# Changing a nanobody against a bacterial SCP2 domain-containing protein

The target was a bacterial SCP2 domain-containing protein.

Target sequence: MEDRMAYKFLSEDWIKAYAEEWNKNEKLMNDLKNFSASIKYYVEGKENDAVELIIEKGKAVSAGKADPNKRYDFELWASLENWKKLATGEMGPRAAMLTKRLKFKGSMITAMKYMGAFEESLKMMGRVPTVWDV

Starting nanobody, numbered sequentially like the target: QVQLVETGGGLVQAGGSLRLSCAASGNVPRNVAMGWYRQAPGKQRELVAAISRSGKTAYADSVQGRFTISRDNAKNAVYLQMNSLTPEDTAVYFCNAVPEYWDGGDDLFDYWGQGTQVTVSS

This is the structural model for those sequences.
């Protein structure tokens, strides 16, 4: 099991595997059926290694390296340790933002509207076989 | 440092209307988004509607077309006009204020009112 394909957290291959898991999650896609956005993710201090996920009407339609010249609707970043807590559900995204353990750029109105789906999407990171020692 | 006070709740018959008001006082930040959440017994608190300082809105699907959020920036007040009410709208309604946009800085806030009861009888 631990010798299966595992991806370095938030690498290009990791975000592509994450997009595949996103598209298997029918509840998430339905909850986000009116949501379209570009999202950038990175580990705090490693923005040059950021990845992107493009969502159209709840479906992940593109995933890969982030474009440093592109403006994203949302950017999320945290320490590696805090990313682990978010991915396991040990820490919820609203509480993590209030304690500055999850950093966020974007529309707060949109984030609040979709907070439940946002939480599910972060827990879903745990479905990707992941190498956390980066 | 910011206080939110809701008014306008009460008992109303199905099909009726109510208007909720929320006034923010204290040192209210310039770039604030305001909104309404509700919580029915045994359920999680859910967004009802939110509005930015410029008037951009978001609504829960369950209230779209029946509820209208508006704000008065001069009074730091937000309003929720609730039409065509049904018993499923029965809940405590909470006013909330957050920054309109956050860039990860030290200016994050999350203020809540104490709530106002809305009860819709059949």
């Amino acid at each position: 099991m631990e010798d299966r394909m595992a991806y370095k957290f938030l690498s290009e291959d990791w975000i592509k595997a994450y997009a595949e898991e996103w598209n298997k999650n029918e509840k998430l896609m339905n909850d986000l059926k009116n949501f379209s956005a570009s999202i950038k993710y990175y580990v705090e201090g490693k923005e040059n290694d950021a990845v992107e996920l493009i969502i159209e009407k709840g479906k992940a339609v593109s995933a890969g390296k982030a474009d440093p010249n592109k403006r994203y609707d949302f950017e999320l970043w945290a320490s590696l340790e805090n990313w682990k807590k978010l991915a396991t559900g040990e820490m919820g995204p609203r509480a993590a933002m209030l304690t500055k353990r999850l950093k966020f750029k974007g529309s707060m109105i949109t984030a609040m509207k979709y907070m439940g789906a946002f939480e599910e999407s972060l827990k879903m990171m745990g479905r990707v076989p992941t190498v956390w020692d980066v | 440092q910011v206080q939110l006070v809701e008014t306008g709740g009460g008992l109303v018959q199905a099909g009726g209307s109510l208007r909720l008001s929320c006034a923010a006082s204290g040192n209210v930040p310039r770039n604030v988004a305001m909104g309404w959440y509700r919580q029915a017994p045994g359920k999680q608190r859910e967004l009802v509607a939110a509005i930015s300082r410029s008037g951009k809105t978001a609504y829960a699907d369950s209230v779209q077309g029946r509820f209208t959020i508006s704000r008065d920036n001069a009074k730091n007040a937000v309003y929720l006009q609730m039409n065509s009410l049904t018993p499923e709208d029965t809940a405590v309604y909470f006013c909330n204020a957050v920054p309109e946009y956050w860039d990860g800085g030290d200016d994050l806030f999350d203020y809540w009112g104490q709530g106002t009861q809305v009860t819709v009888s059949s």

All structures and binding effects described here were computed, and none were measured.

1. The first design put alanine in place of the binder's Ser52, which grazed target Ile109, and leucine in place of Tyr59, which made a backbone hydrogen bond with target Lys113. Under these changes, predicted binding was about the same, so the starting nanobody remained the baseline. Ala52 still grazed Ile109, Leu59 had no lasting contact, and binder Trp112 met target Arg94. The lost bond was perhaps dispensable, or offset by that new contact.

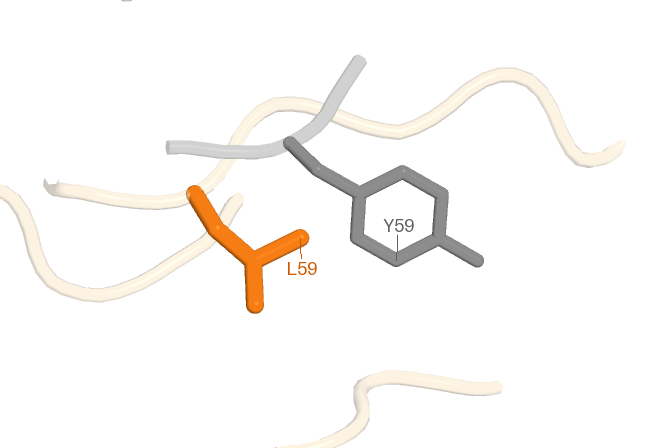
Leucine in place of Tyr59, with no target residue near enough to draw; close-ups show old side chains in gray, new ones in orange and target residues in blue. The close-ups each come from a single predicted structure, whose polar contacts are dashed; the discussion ignores those that don't recur across predictions.

2. Tryptophan went in place of both Asp103, which lay against target Lys105, and Asp110, which formed a salt bridge with target Arg94 and touched target Leu98. The pair hurt predicted binding and was dropped. Trp103 kept the Lys105 contact, but Trp110 only brushed target Met112. Binder Asp106 also lost its salt bridge to target Lys100. Giving up charge pairs for bulky rings plausibly caused the decline.

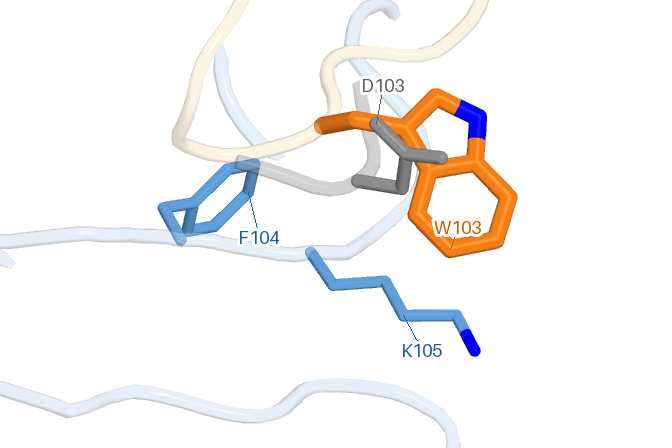
Tryptophan in place of Asp103, beside target Phe104 and Lys105.

3. Two CDR3 changes followed: serine in place of Val98, which rested on target Met108, and glutamate in place of Gly104, whose backbone bonded to that of target Phe104. This variant was predicted to associate less readily than the baseline and was set aside. Ser98 hydrogen-bonded to target Arg94 and Glu104 made a backbone hydrogen bond with target Lys100, while the Asp106 salt bridge disappeared. The new polar contacts apparently could not replace the hydrophobic packing and backbone pairing.

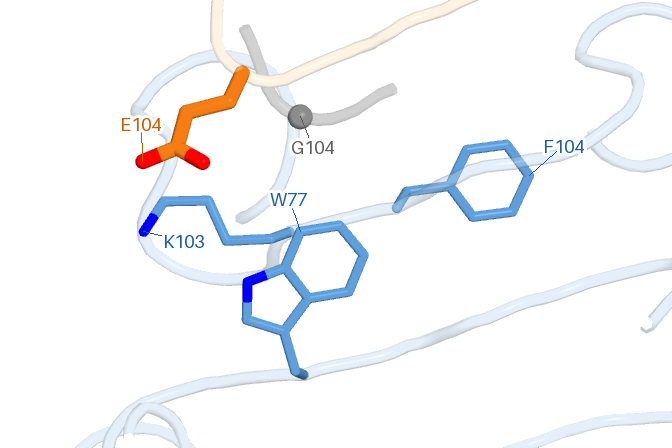
Glutamate in place of Gly104, with target Trp77, Lys103 and Phe104.

4. Next came arginine in place of Lys56, a CDR2 residue with no consistent target contact. The models made this a neutral change for binding, and the baseline stood. Arg56 found no steady partner either, so exchanging one positive side chain for another probably mattered little here.

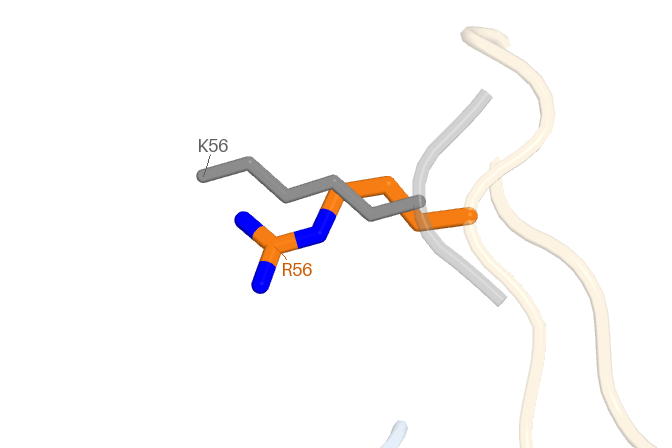
Arginine in place of Lys56, with no target residue within drawing range.

5. This design had threonine in place of Pro99, which skimmed target Met108, and alanine in place of the binder's Leu108, which sat against target Met97 and Leu98. It was a better predicted binder and became the baseline. Thr99 still skimmed Met108, and Ala108 kept only Leu98. Binder Ala58 took over from Ala33 against target Ile109, while binder Glu100 lost its backbone bond to Met108 and Tyr101 left target Lys105. The nanobody may have settled into a better seat, though neither change could be credited alone.

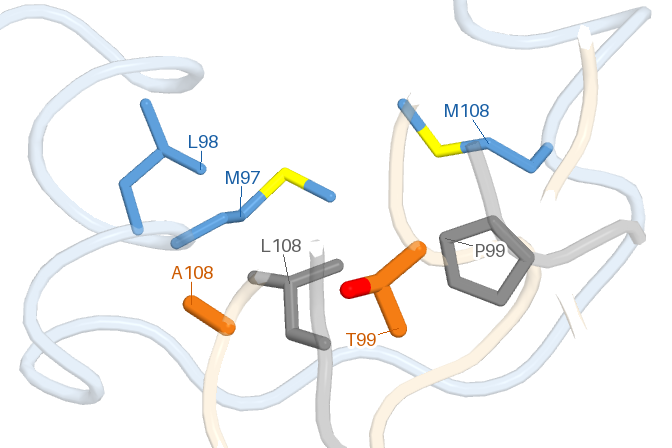
Alanine in place of Leu108 and threonine in place of Pro99, near target Met97, Leu98 and Met108.

6. Threonine went in place of Gly35, a CDR1 residue without a stable target contact. The change was a setback for predicted binding and was discarded. Thr35 reached target Met112, but binder Ala50 lost that same methionine and Val98 lost target Met108. Adding a branched side chain seemed to crowd a spot that its neighbors already served well.

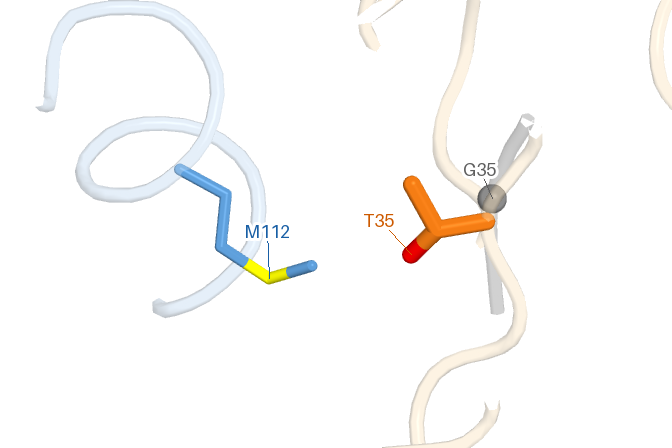
Threonine in place of Gly35, next to target Met112.

7. The next design tried isoleucine in place of Val98, which by now lay against target Met108 and Met112. With this change, modelled binding was better, and it was carried forward. Ile98 touched the same methionines. Its extra carbon likely filled the hydrophobic space beside these flexible side chains more snugly.

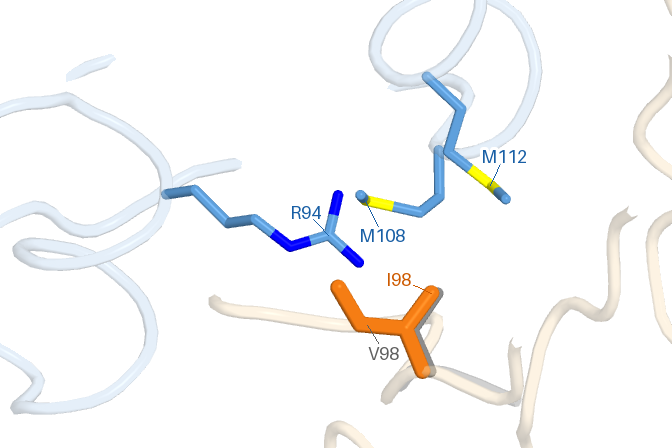
Isoleucine in place of Val98, with target Arg94, Met108 and Met112.

8. Tyrosine went in place of Ala50, a CDR2 residue nestled against target Ile109 and Met112. The change hurt predicted binding badly and was rejected. Tyr50 kept only Ile109. Binder Leu47 lost Met112, Ala58 lost Ile109, and Tyr59 lost its bond to target Lys113, while the Ala33, Glu100 and Tyr101 contacts shed in design 5 returned. The ring was probably too large, levering this face of the nanobody off the target's helix.

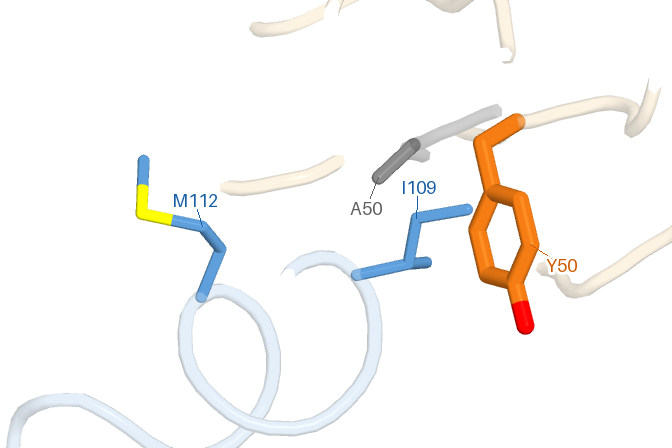
Tyrosine in place of Ala50, beside target Ile109 and Met112.

9. This design combined tyrosine in place of Ala33, which lightly touched target Met108, Ile109 and Met112, with alanine in place of Asp110, the partner of target Arg94 and Leu98. It was predicted to associate far less readily than the baseline and went no further. No reliable bound structure emerged, so contacts could not explain the result. Crowding at position 33 and loss of the salt bridge were both plausible causes.

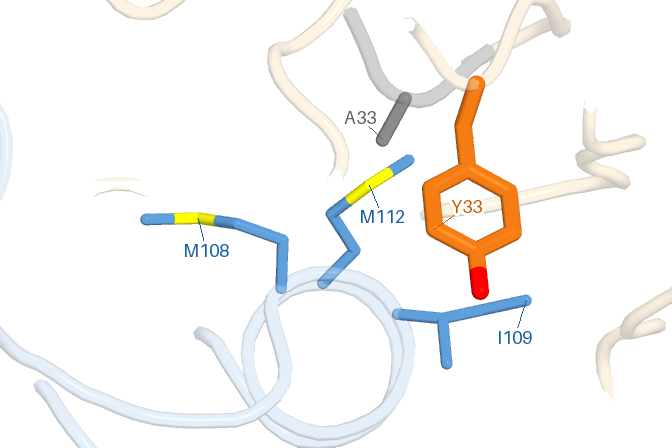
Tyrosine in place of Ala33, with target Met108, Ile109 and Met112.

10. Phenylalanine went in place of Trp102, which touched target Met97, Leu98 and Phe104 and paired backbones with Phe104. Valine went in place of Asp106, by now only grazing target Lys100. Together they were an upgrade to predicted binding and formed the new baseline. Phe102 kept Met97, Leu98 and the backbone bond, and traded packing against Phe104 for target Met108. Val106 stayed marginal, but binder Asp107 formed a salt bridge with Lys100. A better-fitting ring, the new charge pair, or both may have helped.

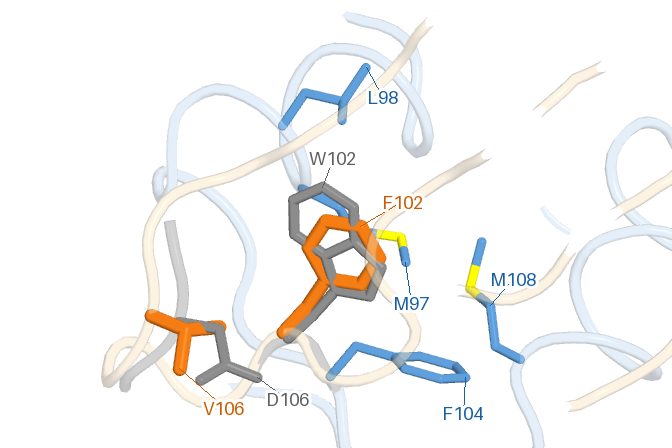
Phenylalanine in place of Trp102 and valine in place of Asp106, with target Met97, Leu98, Phe104 and Met108.

11. Two CDR2 changes came together: tryptophan in place of Lys56, now brushing target Ile109, and aspartate in place of Tyr59, with its backbone hydrogen bond to target Lys113. This variant was a far worse predicted binder, and the baseline held. Asp59 kept the bond and Trp56 settled on Ile109, but binder Ala50 and Ala58 both lost Ile109, and Ala50 also lost target Met112. The old Ala33, Glu100 and Tyr101 contacts reappeared. The tryptophan may have displaced a closer fit, although the added negative charge could also have contributed.

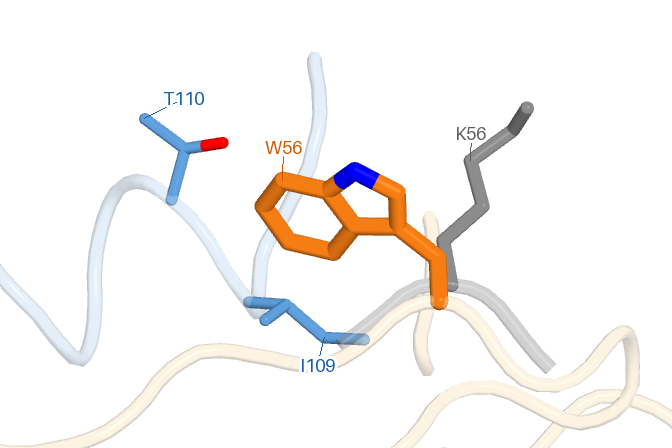
Tryptophan in place of Lys56, near target Ile109 and Thr110.

12. Histidine went in place of Gly35, at the edge of target Met112, and lysine in place of Glu100, at the edge of target Met108. The pair was a severe setback for predicted binding and was abandoned. The complex could not be modelled with confidence, leaving no contacts to interpret. Crowding at position 35 would fit design 6, but a new positive charge near target Arg94 might also have been unfavorable.

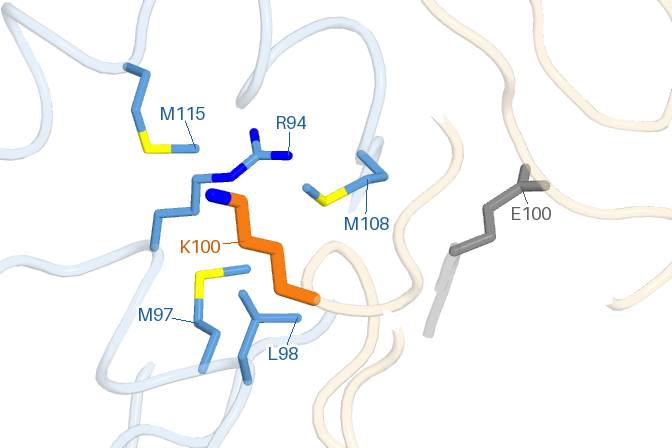
Lysine in place of Glu100, with the variant laid onto the earlier design's pose among target Arg94, Met97, Leu98, Met108 and Met115.

13. Lysine went in place of Thr57, which just reached target Ile109, and tryptophan in place of Phe102, which touched target Met97, Leu98 and Met108 and paired backbones with target Phe104. Under these changes, computed binding was far worse, and neither was kept. Lys57 remained peripheral. Trp102 lay against only Phe104, without the backbone bond, and binder Ile98 lost a contact with Leu98. Alongside design 10, this suggested that the smaller ring fitted better, though position 102 was never changed alone.

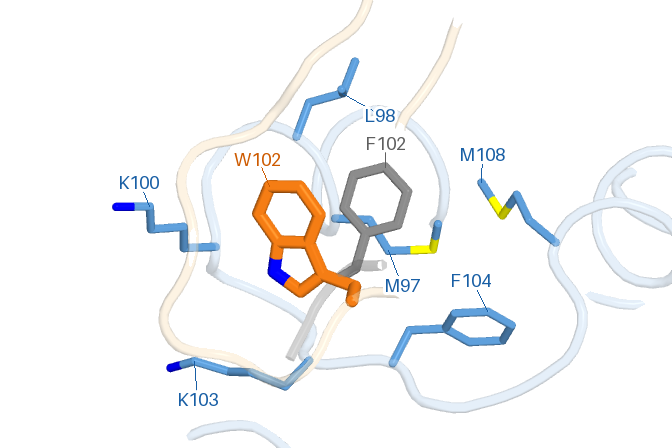
Tryptophan in place of Phe102, with target Met97, Leu98, Lys100, Lys103, Phe104 and Met108.

14. This design restored two starting residues: valine in place of Ile98, which touched target Leu98, Met108 and Met112, and leucine in place of Ala108, which touched Leu98. The reversal hurt predicted binding greatly and was not retained. Val98 kept only the methionines. Binder Leu108 regained target Met97, but Phe102 lost both Met97 and Leu98, and Ala58 left target Ile109. Once again the old Ala33, Glu100 and Tyr101 contacts returned. The leucine probably competed with Phe102 for one patch, while valine filled its own space less well.

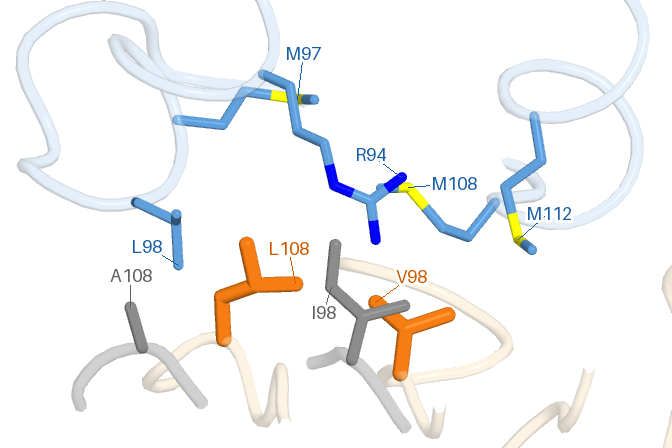
Valine in place of Ile98 and leucine in place of Ala108, with target Arg94, Met97, Leu98, Met108 and Met112.

15. Histidine went in place of Tyr59, still bonded to target Lys113, and tyrosine in place of Phe109, which skimmed target Leu98. The variant was predicted to associate about as readily as the baseline, which stayed. His59 kept the backbone hydrogen bond and Tyr109 the faint contact, suggesting that neither side chain contributed much.

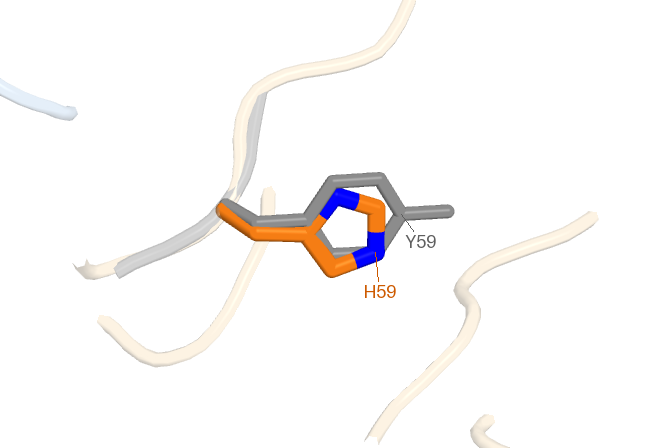
Histidine in place of Tyr59, with no target residue close enough to show.

The best overall was design 10, a far better predicted binder than the start, with a confidently modelled interface. It carried Ile98, Thr99, Phe102, Val106 and Ala108, all in CDR3.

Final sequence: QVQLVETGGGLVQAGGSLRLSCAASGNVPRNVAMGWYRQAPGKQRELVAAISRSGKTAYADSVQGRFTISRDNAKNAVYLQMNSLTPEDTAVYFCNAITEYFDGGVDAFDYWGQGTQVTVSS

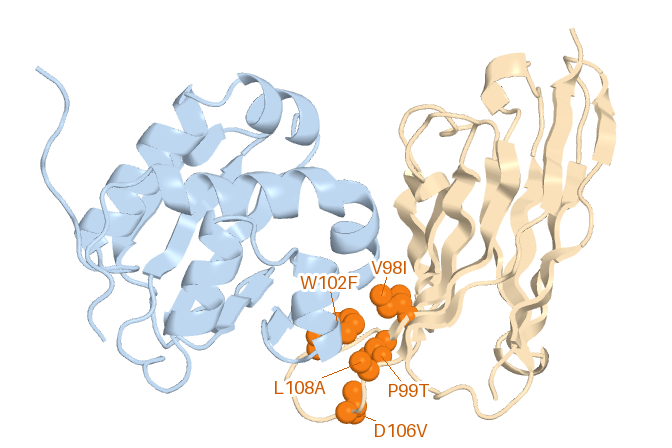
The whole final complex, with the target in pale blue, the binder in pale orange and side chains that differ from the start as orange spheres.

The predictions favored closely fitted hydrophobic side chains over the target's Met97, Leu98, Met108, Ile109 and Met112. On the binder, that meant isoleucine at 98, the one gain shown by a single change, and probably phenylalanine at 102 with a small alanine at 108. Tyr37, Leu47, Ala50 and Ala58 covered the helix bearing Ile109 and Met112, and the backbone of Phe102 paired with target Phe104.

Around this core, the favored model met positive target residues with acidic ones: Asp110 with Arg94, Asp107 with Lys100, and Asp61 with Lys113. Binder Tyr37 and Asn96 also hydrogen-bonded to Arg94, and Asp103 rested on target Trp77. Conservative changes at binder positions 52, 56, 59 and 109 appeared tolerated.

The predictions argued against added bulk at Gly35 and Ala50. With less certainty, because the changes came in pairs, they also disfavored large rings at 33 and 56, serine at 98, glutamate at 104 and the loss of Asp110. A new contact was a poor trade when it pushed well-fitted neighbors off the target.